The target was a B30.2/SPRY domain-containing protein from Characoidei.

Target sequence: MWFCYNELRRAMWGEGGGGDVNSVNAWVQFIACPLTLDPNTAHPNLSISDDNTKMTVSSIKIKKKNVSAQRFDRWAQVLCKEDLRGGRFYWEVEWSGMGAFIGVVREDFPRNGAGLQCGLGRNPNSWCLQCSNTTHYVWHNNNQIVIPAKVVTPRIGLCLDHTAGRLEFYAVSDKMTLLYSFSLEKGRYFYPAFGLGLDLQLHSSIRIPRLENS

Starting minibinder: DLKKVVKALRKQIKKILKKYKKKGKKNYSKDDKFSVKLLESFAEVFEAVEKLDDPEELDIIKFELPMVYNDYQAILKAAEGGELDKKKYKKVLS

Predicted structure:
Amino acid sequence: MWFCYNELRRAMWGEGGGGDVNSVNAWVQFIACPLTLDPNTAHPNLSISDDNTKMTVSSIKIKKKNVSAQRFDRWAQVLCKEDLRGGRFYWEVEWSGMGAFIGVVREDFPRNGAGLQCGLGRNPNSWCLQCSNTTHYVWHNNNQIVIPAKVVTPRIGLCLDHTAGRLEFYAVSDKMTLLYSFSLEKGRYFYPAFGLGLDLQLHSSIRIPRLENS
Amino acid sequence: DLKKVVKALRKQIKKILKKYKKKGKKNYSKDDKFSVKLLESFAEVFEAVEKLDDPEELDIIKFELPMVYNDYQAILKAAEGGELDKKKYKKVLS
């Protein structure tokens, strides 16, 4: 379940010199996360399948009445079951369709309501990459930044490094290309989080691919 | 104004579809057939948004639309020019 940085680097970039400004040893502690979606947090219009590793938007309609405080009731979003505390974590996400929102939220992220405080990237408690077929954007605190890189891939890698206080997004293909790096507050923990649009992205999906042990 | 913007997008789609209609279905390439099907799908989505009356759902779409607006415009421009990248958008129809 856990990868050291050297195995991660071998899998993603091949053998190379240190890419980390701190040291090779600092990267040894990245942990590949076998994440699963938490259906108990998922907006009712999200269909969760494949042993909680795939999500799709199933219909355009007002969400069903929500009796659970755990669920997103207005934003078409879901959290992973796993919270990420301390250390360094790596996971990958595959998206398709019109686009996807891929990121993290703080442990106290609100789920009920249509306000910005519940939208991924729309508040100070969340950070995300917005993927599209034409370009990518990052969002934090309702601020949009256009990603200047021309690399658009269906596979996104995320690195959360609590020691450095960084969240990094990568386009993953035959190599990894850094898309953006956020600074994060130390001393917090985060849930991986995903979003699809309800009405404007009906044909979109997100999948958490299994990282294989070798 | 959300519905005003959505209505304008539907108007753009209808103009592009009119150009394809002038070409005639008999003369559609595979790319033309894909573009027409994709644009018709977008028109259905925007029509559904225009018919929404729930103010809370409209508020969420108001936040969603700016996030995808440029992508829709790029797709419409490519479809109008006959240059839509079919590989990129094939999943939208699946």

All structures and outcomes here came from computational prediction, not measurement, so real binding may differ.

Round 1 paired V45Y with L65M, and computed binding went down relative to the starting design, which remained the baseline. The binder's Val45, in helix 2, and Leu65, in helix 3, had both rested against the target's Leu200. Tyrosine is much larger than valine, and methionine is more flexible than leucine, so either could have spoiled a close hydrophobic fit. The variant could not be placed on the target with confidence, which left its new contacts unknown.

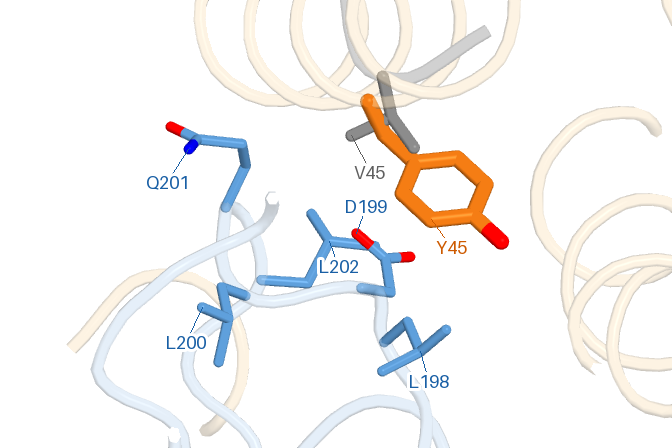
V45Y near target residues Leu198 to Leu202, with the old side chain in gray, the new one in orange and the target's residues in blue. In every panel, a dashed line is a polar contact in that particular model; a bond that most other predictions lack is treated as absent in the text.

Round 2 tried F42K and I61L, which together were predicted to diminish binding. Phe42, in the binder's helix 2, had packed against the target's Met98, while Ile61, in helix 3, lay against the target's Asp199 and Leu200. No reliable bound structure emerged. Putting a charged lysine beside a greasy methionine looked like the harsher change, but leucine also branches differently from isoleucine, and neither swap was tested alone.

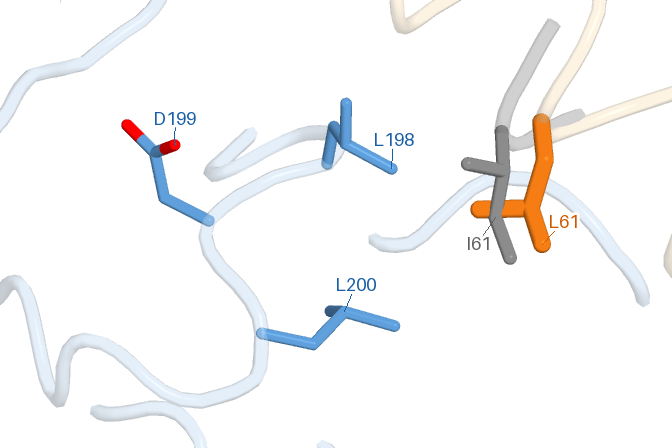
I61L beside the target's Leu198, Asp199 and Leu200.

Round 3 made the single swap Y72G, and it was expected to reduce affinity. The binder's Tyr72, in helix 3, had done double duty, packing against the target's Met98 and hydrogen bonding to the backbone of its Leu200. Glycine has no side chain for either job and also tends to loosen a helix. Those losses probably explained why the binding mode became uncertain.

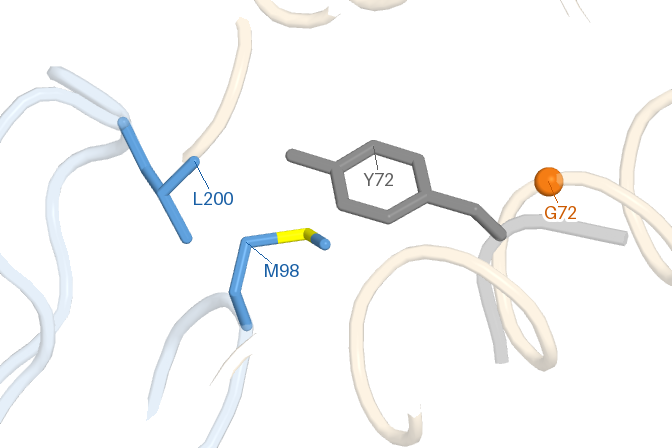
Y72G with the target's Met98 and Leu200.

In round 4, D71Y and S94D were predicted to destabilize the complex severely. Asp71, in the binder's helix 3, had hydrogen bonded to the target's Ser132 and Thr134, whereas Ser94, at the binder's tail, only grazed the target's His203. The model found no convincing placement for the variant. A short carboxylate suits a pair of nearby hydroxyls much better than a bulky ring does, so position 71 was the likelier culprit, although the new charge on the tail could have contributed.

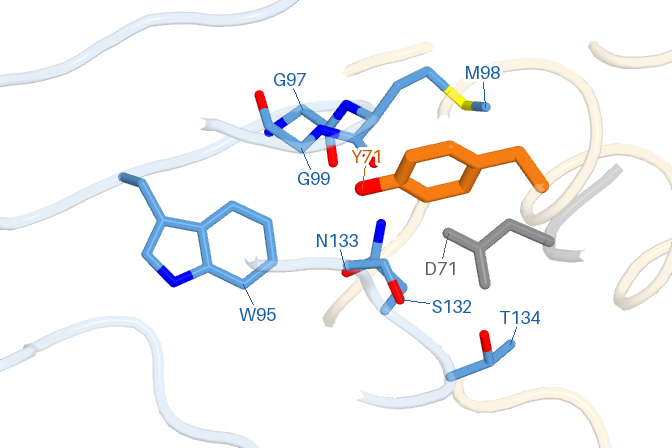
D71Y among target residues including Met98, Ser132, Asn133 and Thr134.

Round 5 combined D71Q, K88T and S94T, and the result scored below the baseline, with no dependable bound structure. Glutamine can form hydrogen bonds, but it is longer than aspartate and uncharged, so it may have fitted the target's Ser132 and Thr134 poorly. The binder's Lys88, in helix 4, had packed on the target's Asn133 and hydrogen bonded to its backbone, a reach that threonine would struggle to match. The tail swap was conservative, but the individual effects could not be separated.

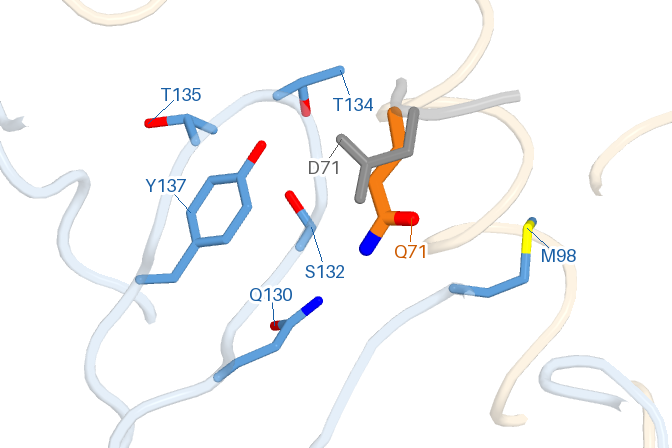
D71Q near the target's Gln130, Ser132, Thr134 and Tyr137.

Round 6 introduced A48M and E64L, and computed binding fell sharply. Ala48, in the binder's helix 2, had only brushed the target's Ile60. Glu64, in helix 3, had sat against the target's Gly197 and hydrogen bonded to the backbone of its Leu198. Leucine cannot make that bond, and methionine needs far more room than alanine. With the variant's position on the target unresolved, it was unclear whether either mattered.

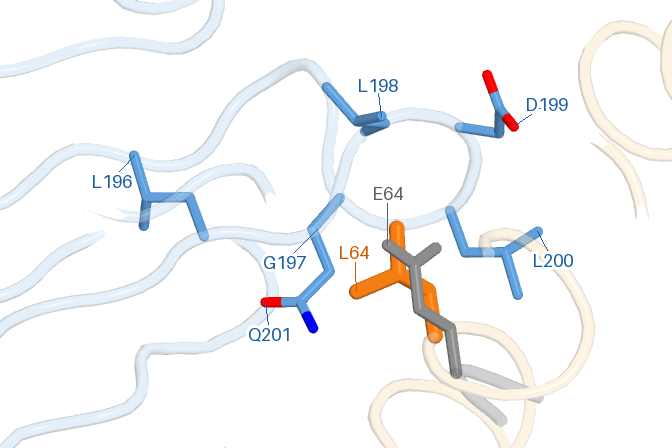
E64L alongside target residues Leu196 to Gln201.

Round 7 tested K91P alone, which was predicted to boost binding and became the new baseline. In the binder's helix 4, Pro91 packed against the target's Ser96, just as the lysine had. Elsewhere, the binder's Met67 lost its contact with the target's Arg122, and the binder's Asp71 lost its hydrogen bond to the target's Ser132. The contacts therefore did not explain the gain. Proline may have helped by restricting the backbone near the end of the chain.

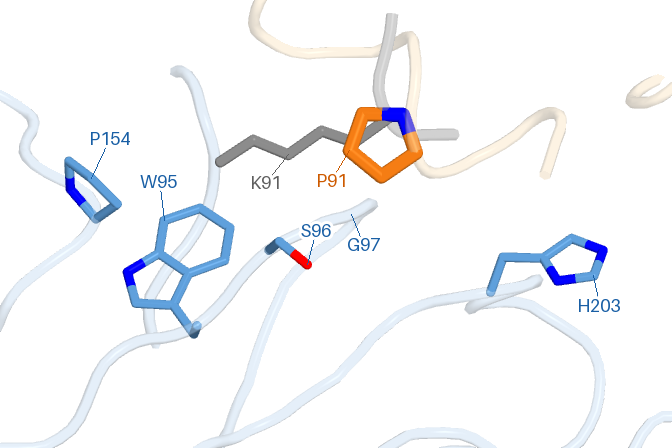
K91P near the target's Trp95, Ser96, Gly97 and His203.

With P66N and K88N in round 8, predicted binding went down from the new baseline. Position 66, in the binder's helix 3, made no lasting contact with the target as either residue. Asn88 kept neither the packing nor the backbone hydrogen bond that Lys88 had made with the target's Asn133. The binder's Tyr89 also left that residue, and its Pro91 left the target's Ser96, although its Val92 picked up a contact with Asn133. This suggested that lysine's length helped seat helix 4, though removing the proline from helix 3 could also have shifted things.

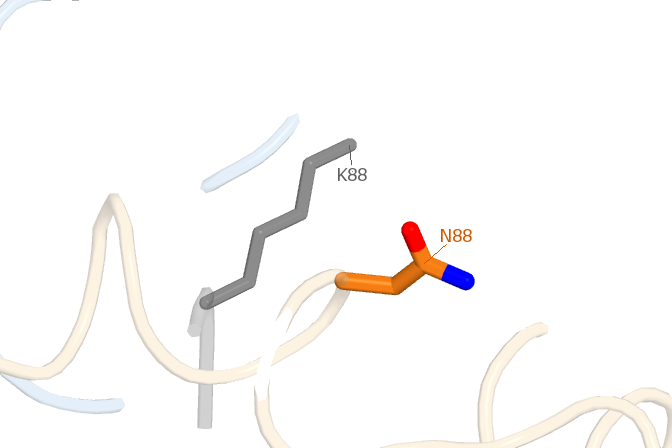
K88N on the binder, with no target residue close enough to be drawn.

Round 9 brought in L52Y, E64M and V68H, which left predicted affinity about the same, so they were not kept. The binder's loop residue Leu52 had skimmed the target's Asp199, and tyrosine made no consistent contact. Met64 gave up the glutamate's contacts with the target's Gly197 and Leu198 and packed against its Trp75 and Phe101, aromatic partners that suit methionine. In the same helix, the binder's Val68 had touched the target's Leu200, while His68 lay against its Gln201. The binder's Met67 and Asp71 also recovered the contacts lost in round 7. Gains and losses may have cancelled, and the glutamate's hydrogen bond appeared to be replaceable.

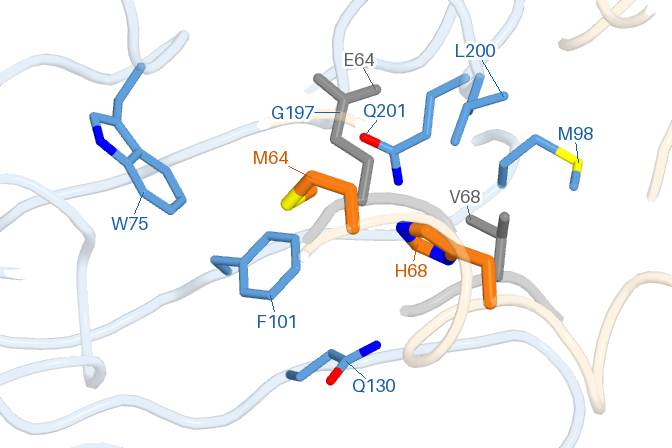
E64M and V68H with target residues including Trp75, Phe101, Leu200 and Gln201.

Round 10 applied A48S, F63L and E64N, a set that was expected to enhance affinity and was carried forward. Neither alanine nor serine at binder position 48 held a contact with the target in this comparison. Phe63, in the binder's helix 3, had packed against the target's Trp75, Leu116 and Arg122, with its backbone hydrogen bonded to that arginine. Leu63 retained only the Trp75 contact, and Asn64 lost the glutamate's interactions without settling on new ones. Smaller side chains may have let the helix sit more comfortably, but the contacts offered no clear reason for the improvement, and no single swap could take the credit.

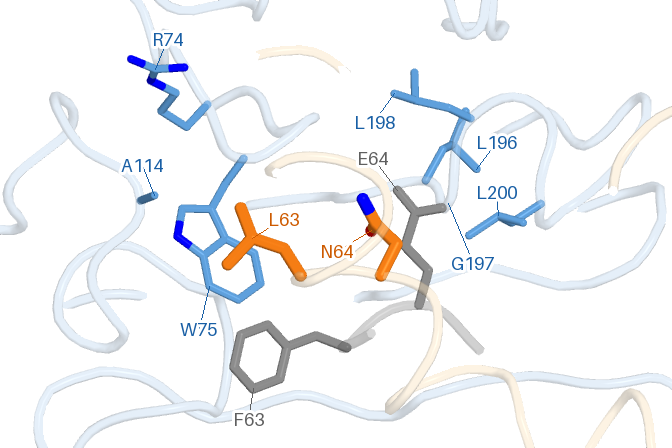
F63L and E64N near the target's Arg74, Trp75, Gly197 and Leu198.

Round 11 made L63I and Y72K, and the variant scored far below the baseline, without a trustworthy bound arrangement. The binder's Leu63 had rested on the target's Trp75, and isoleucine, which branches next to the backbone, may have fitted there less well. The binder's Tyr72 had packed against the target's Met98 and Leu200 while hydrogen bonding to the latter's backbone. Lysine can donate a hydrogen bond but offers no flat ring. Together with round 3, this pointed to a need for the tyrosine, without clearing the isoleucine.

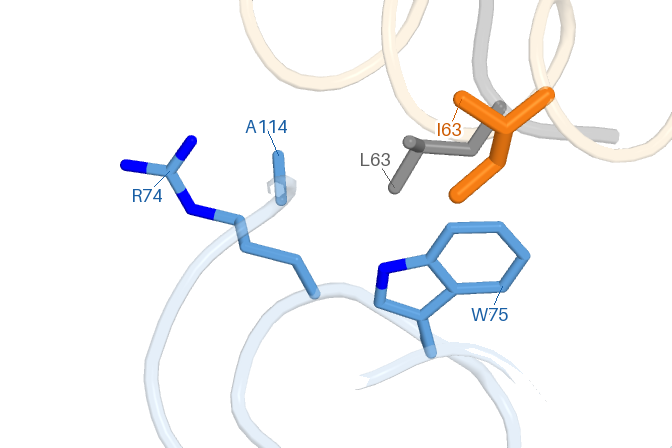
L63I beside the target's Arg74, Trp75 and Ala114.

The swaps in round 12 were E57M and M67T, both in the binder's helix 3. They were predicted to stabilize the complex and joined the baseline. Glu57 had touched only the target's Ile62, while Met57 packed against its Ile62, Arg74 and Leu198. A flexible, nonpolar side chain plausibly suited that patch, and it removed a negative charge that had sat near the target's Asp199 in the starting design. Met67 had leaned on the target's Trp139, whereas Thr67 hydrogen bonded to its Gln130 and packed against its Tyr137. Both changes made chemical sense, but their shares of the gain were unknown.

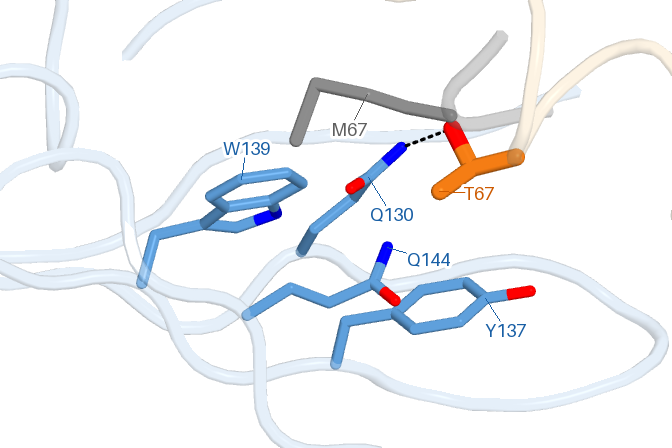
M67T with the target's Gln130, Tyr137, Trp139 and Gln144.

Round 13 grouped V45S, A74I and L93F, and was expected to reduce affinity greatly. The binder's Val45 had been packing against the target's Leu200 and Leu202, a hydrophobic surface poorly matched to serine. The binder's Ala74, in helix 3, had only just reached the target's Thr134, and its Leu93, in helix 4, had no stable target contact. The variant's placement was uncertain, but valine had the most contact to lose.

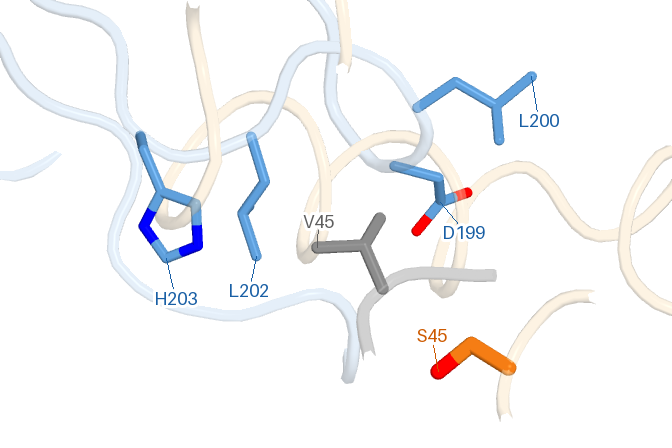
V45S near the target's Asp199, Leu200, Leu202 and His203.

Round 14 paired V45S with F42Y, and computed binding went down. The binder's Tyr42 stayed against the target's Met98, as phenylalanine had. Ser45 touched the target's Leu202 and hydrogen bonded to its backbone, but lost Leu200. The binder's Asp71 and Pro91 gained hydrogen bonds to the backbones of the target's Asn133 and Gly97, respectively. Meanwhile, the binder's Leu63, which in this baseline reached the target's Leu116 and Arg122, let go of both, and its Val68 left the target's Gln201. The added hydrogen bonds apparently did not repay these losses.

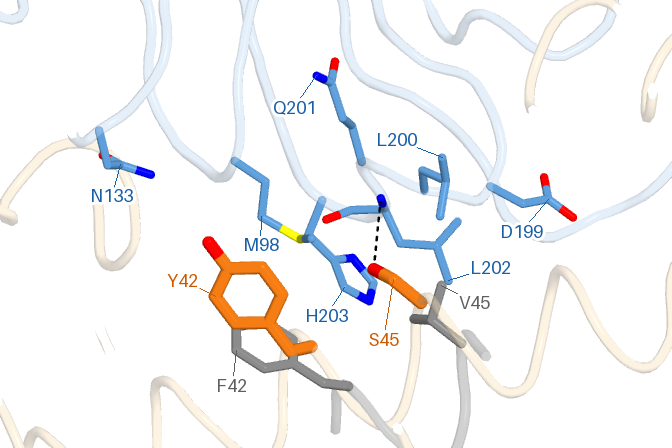
V45S and F42Y with target residues including Met98, Leu200 and Leu202.

Round 15 tested V45S by itself, and it was predicted to diminish binding drastically, leaving no credible bound structure. Replacing the valine that met the target's Leu200 and Leu202 was thus enough to cause a drop like that of round 13. The milder loss in round 14 suggested that the binder's Tyr42 had partly compensated.

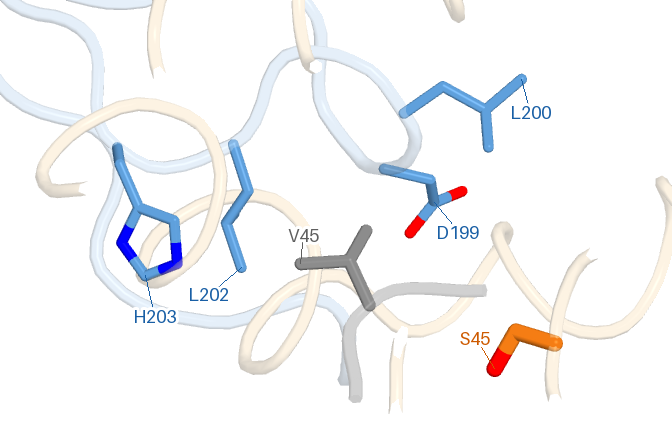
The lone V45S swap beside target residues Asp199, Leu200, Leu202 and His203.

Round 16 combined A8V, I60V and L93F, which scored below the baseline. The binder's position 8, in helix 1, and position 93 had no regular target contact before or after. Val60, in helix 3, kept the isoleucine's contacts with the target's Arg74, Trp75 and Ala114. Elsewhere, the binder's Ser41 gained a hydrogen bond to the target's His203, but its Val45 and Val49 came off the target's Leu200, and its Lys88 lost the bond to the target's Asn133 backbone. The penalty may therefore have come from a shift in how the binder sat.

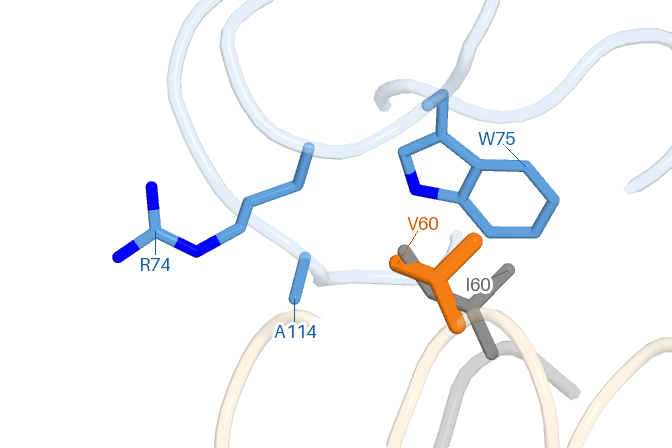
I60V against the target's Arg74, Trp75 and Ala114.

In round 17, I60V and L93F without the helix 1 swap were predicted to destabilize the complex substantially. The binder's Val60 kept the target's Trp75 and Ala114 but traded Arg74 for Leu198, and Phe93 still made no sustained contact. The binder's Ser41 and Phe42 gained contacts with the target's His203, and the backbone of its Lys88 bonded to that of the target's Gly97 instead of Lys88 bonding to Asn133. The binder's Val49 and Met57 lost the target's Leu200 and Ile62, respectively. Valine may have underfilled the isoleucine's site, though Phe93 could not be ruled out. A8V seemed to have softened the loss in round 16, for reasons the contacts did not reveal.

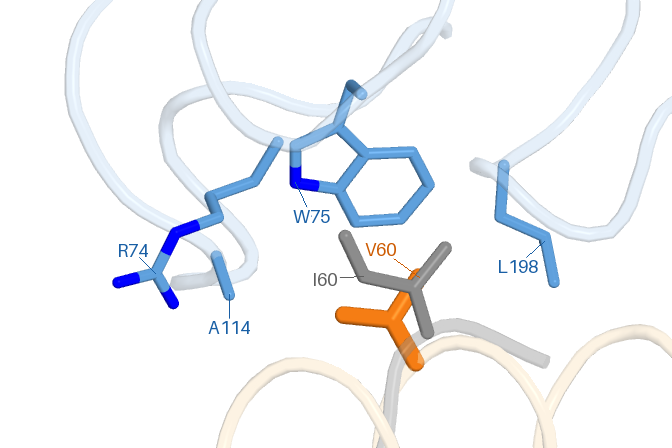
I60V with the target's Arg74, Trp75, Ala114 and Leu198.

The best design overall came from round 12 and carried A48S, E57M, F63L, E64N, M67T and K91P. It scored far above the starting design, with a confidently predicted interface.

Final minibinder: DLKKVVKALRKQIKKILKKYKKKGKKNYSKDDKFSVKLLESFAEVFESVEKLDDPEMLDIIKLNLPTVYNDYQAILKAAEGGELDKKKYKPVLS

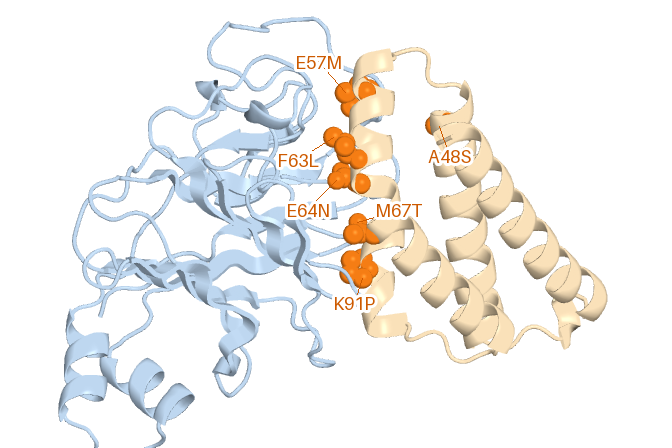
The whole final complex, with the target in pale blue, the binder in pale orange and the side chains that differ from the start as orange spheres.

For this target, the predictions favored hydrophobic cover around its Met98, Leu200 and Leu202. The binder supplied that with an aromatic ring at position 42, valine at 45 and tyrosine at 72, supported by Phe46, Val49, Val68, Ile75 and Val92. Around the target's Arg74 and Trp75, the favored design used the binder's nonpolar Met57, Ile60 and Leu63, with its Asp54 and Glu56 forming salt bridges to the arginine.

The favored polar contacts came mostly from short side chains on helix 3. In the final model, the binder's Asn64, Thr67 and Asp71 hydrogen bonded to the target's Arg122, Gln130 and the Ser132/Thr134 pair, respectively. Helix 4 did best with a long lysine at 88 reaching the target's Asn133 and proline at 91 beside its Ser96.

The clearest things to avoid, since each was tested alone, were serine at binder position 45 and glycine at 72. Evidence from combined swaps also argued against tyrosine at 45, lysine at 42 or 72, larger replacements for Asp71, and shorter side chains at 60 or 88.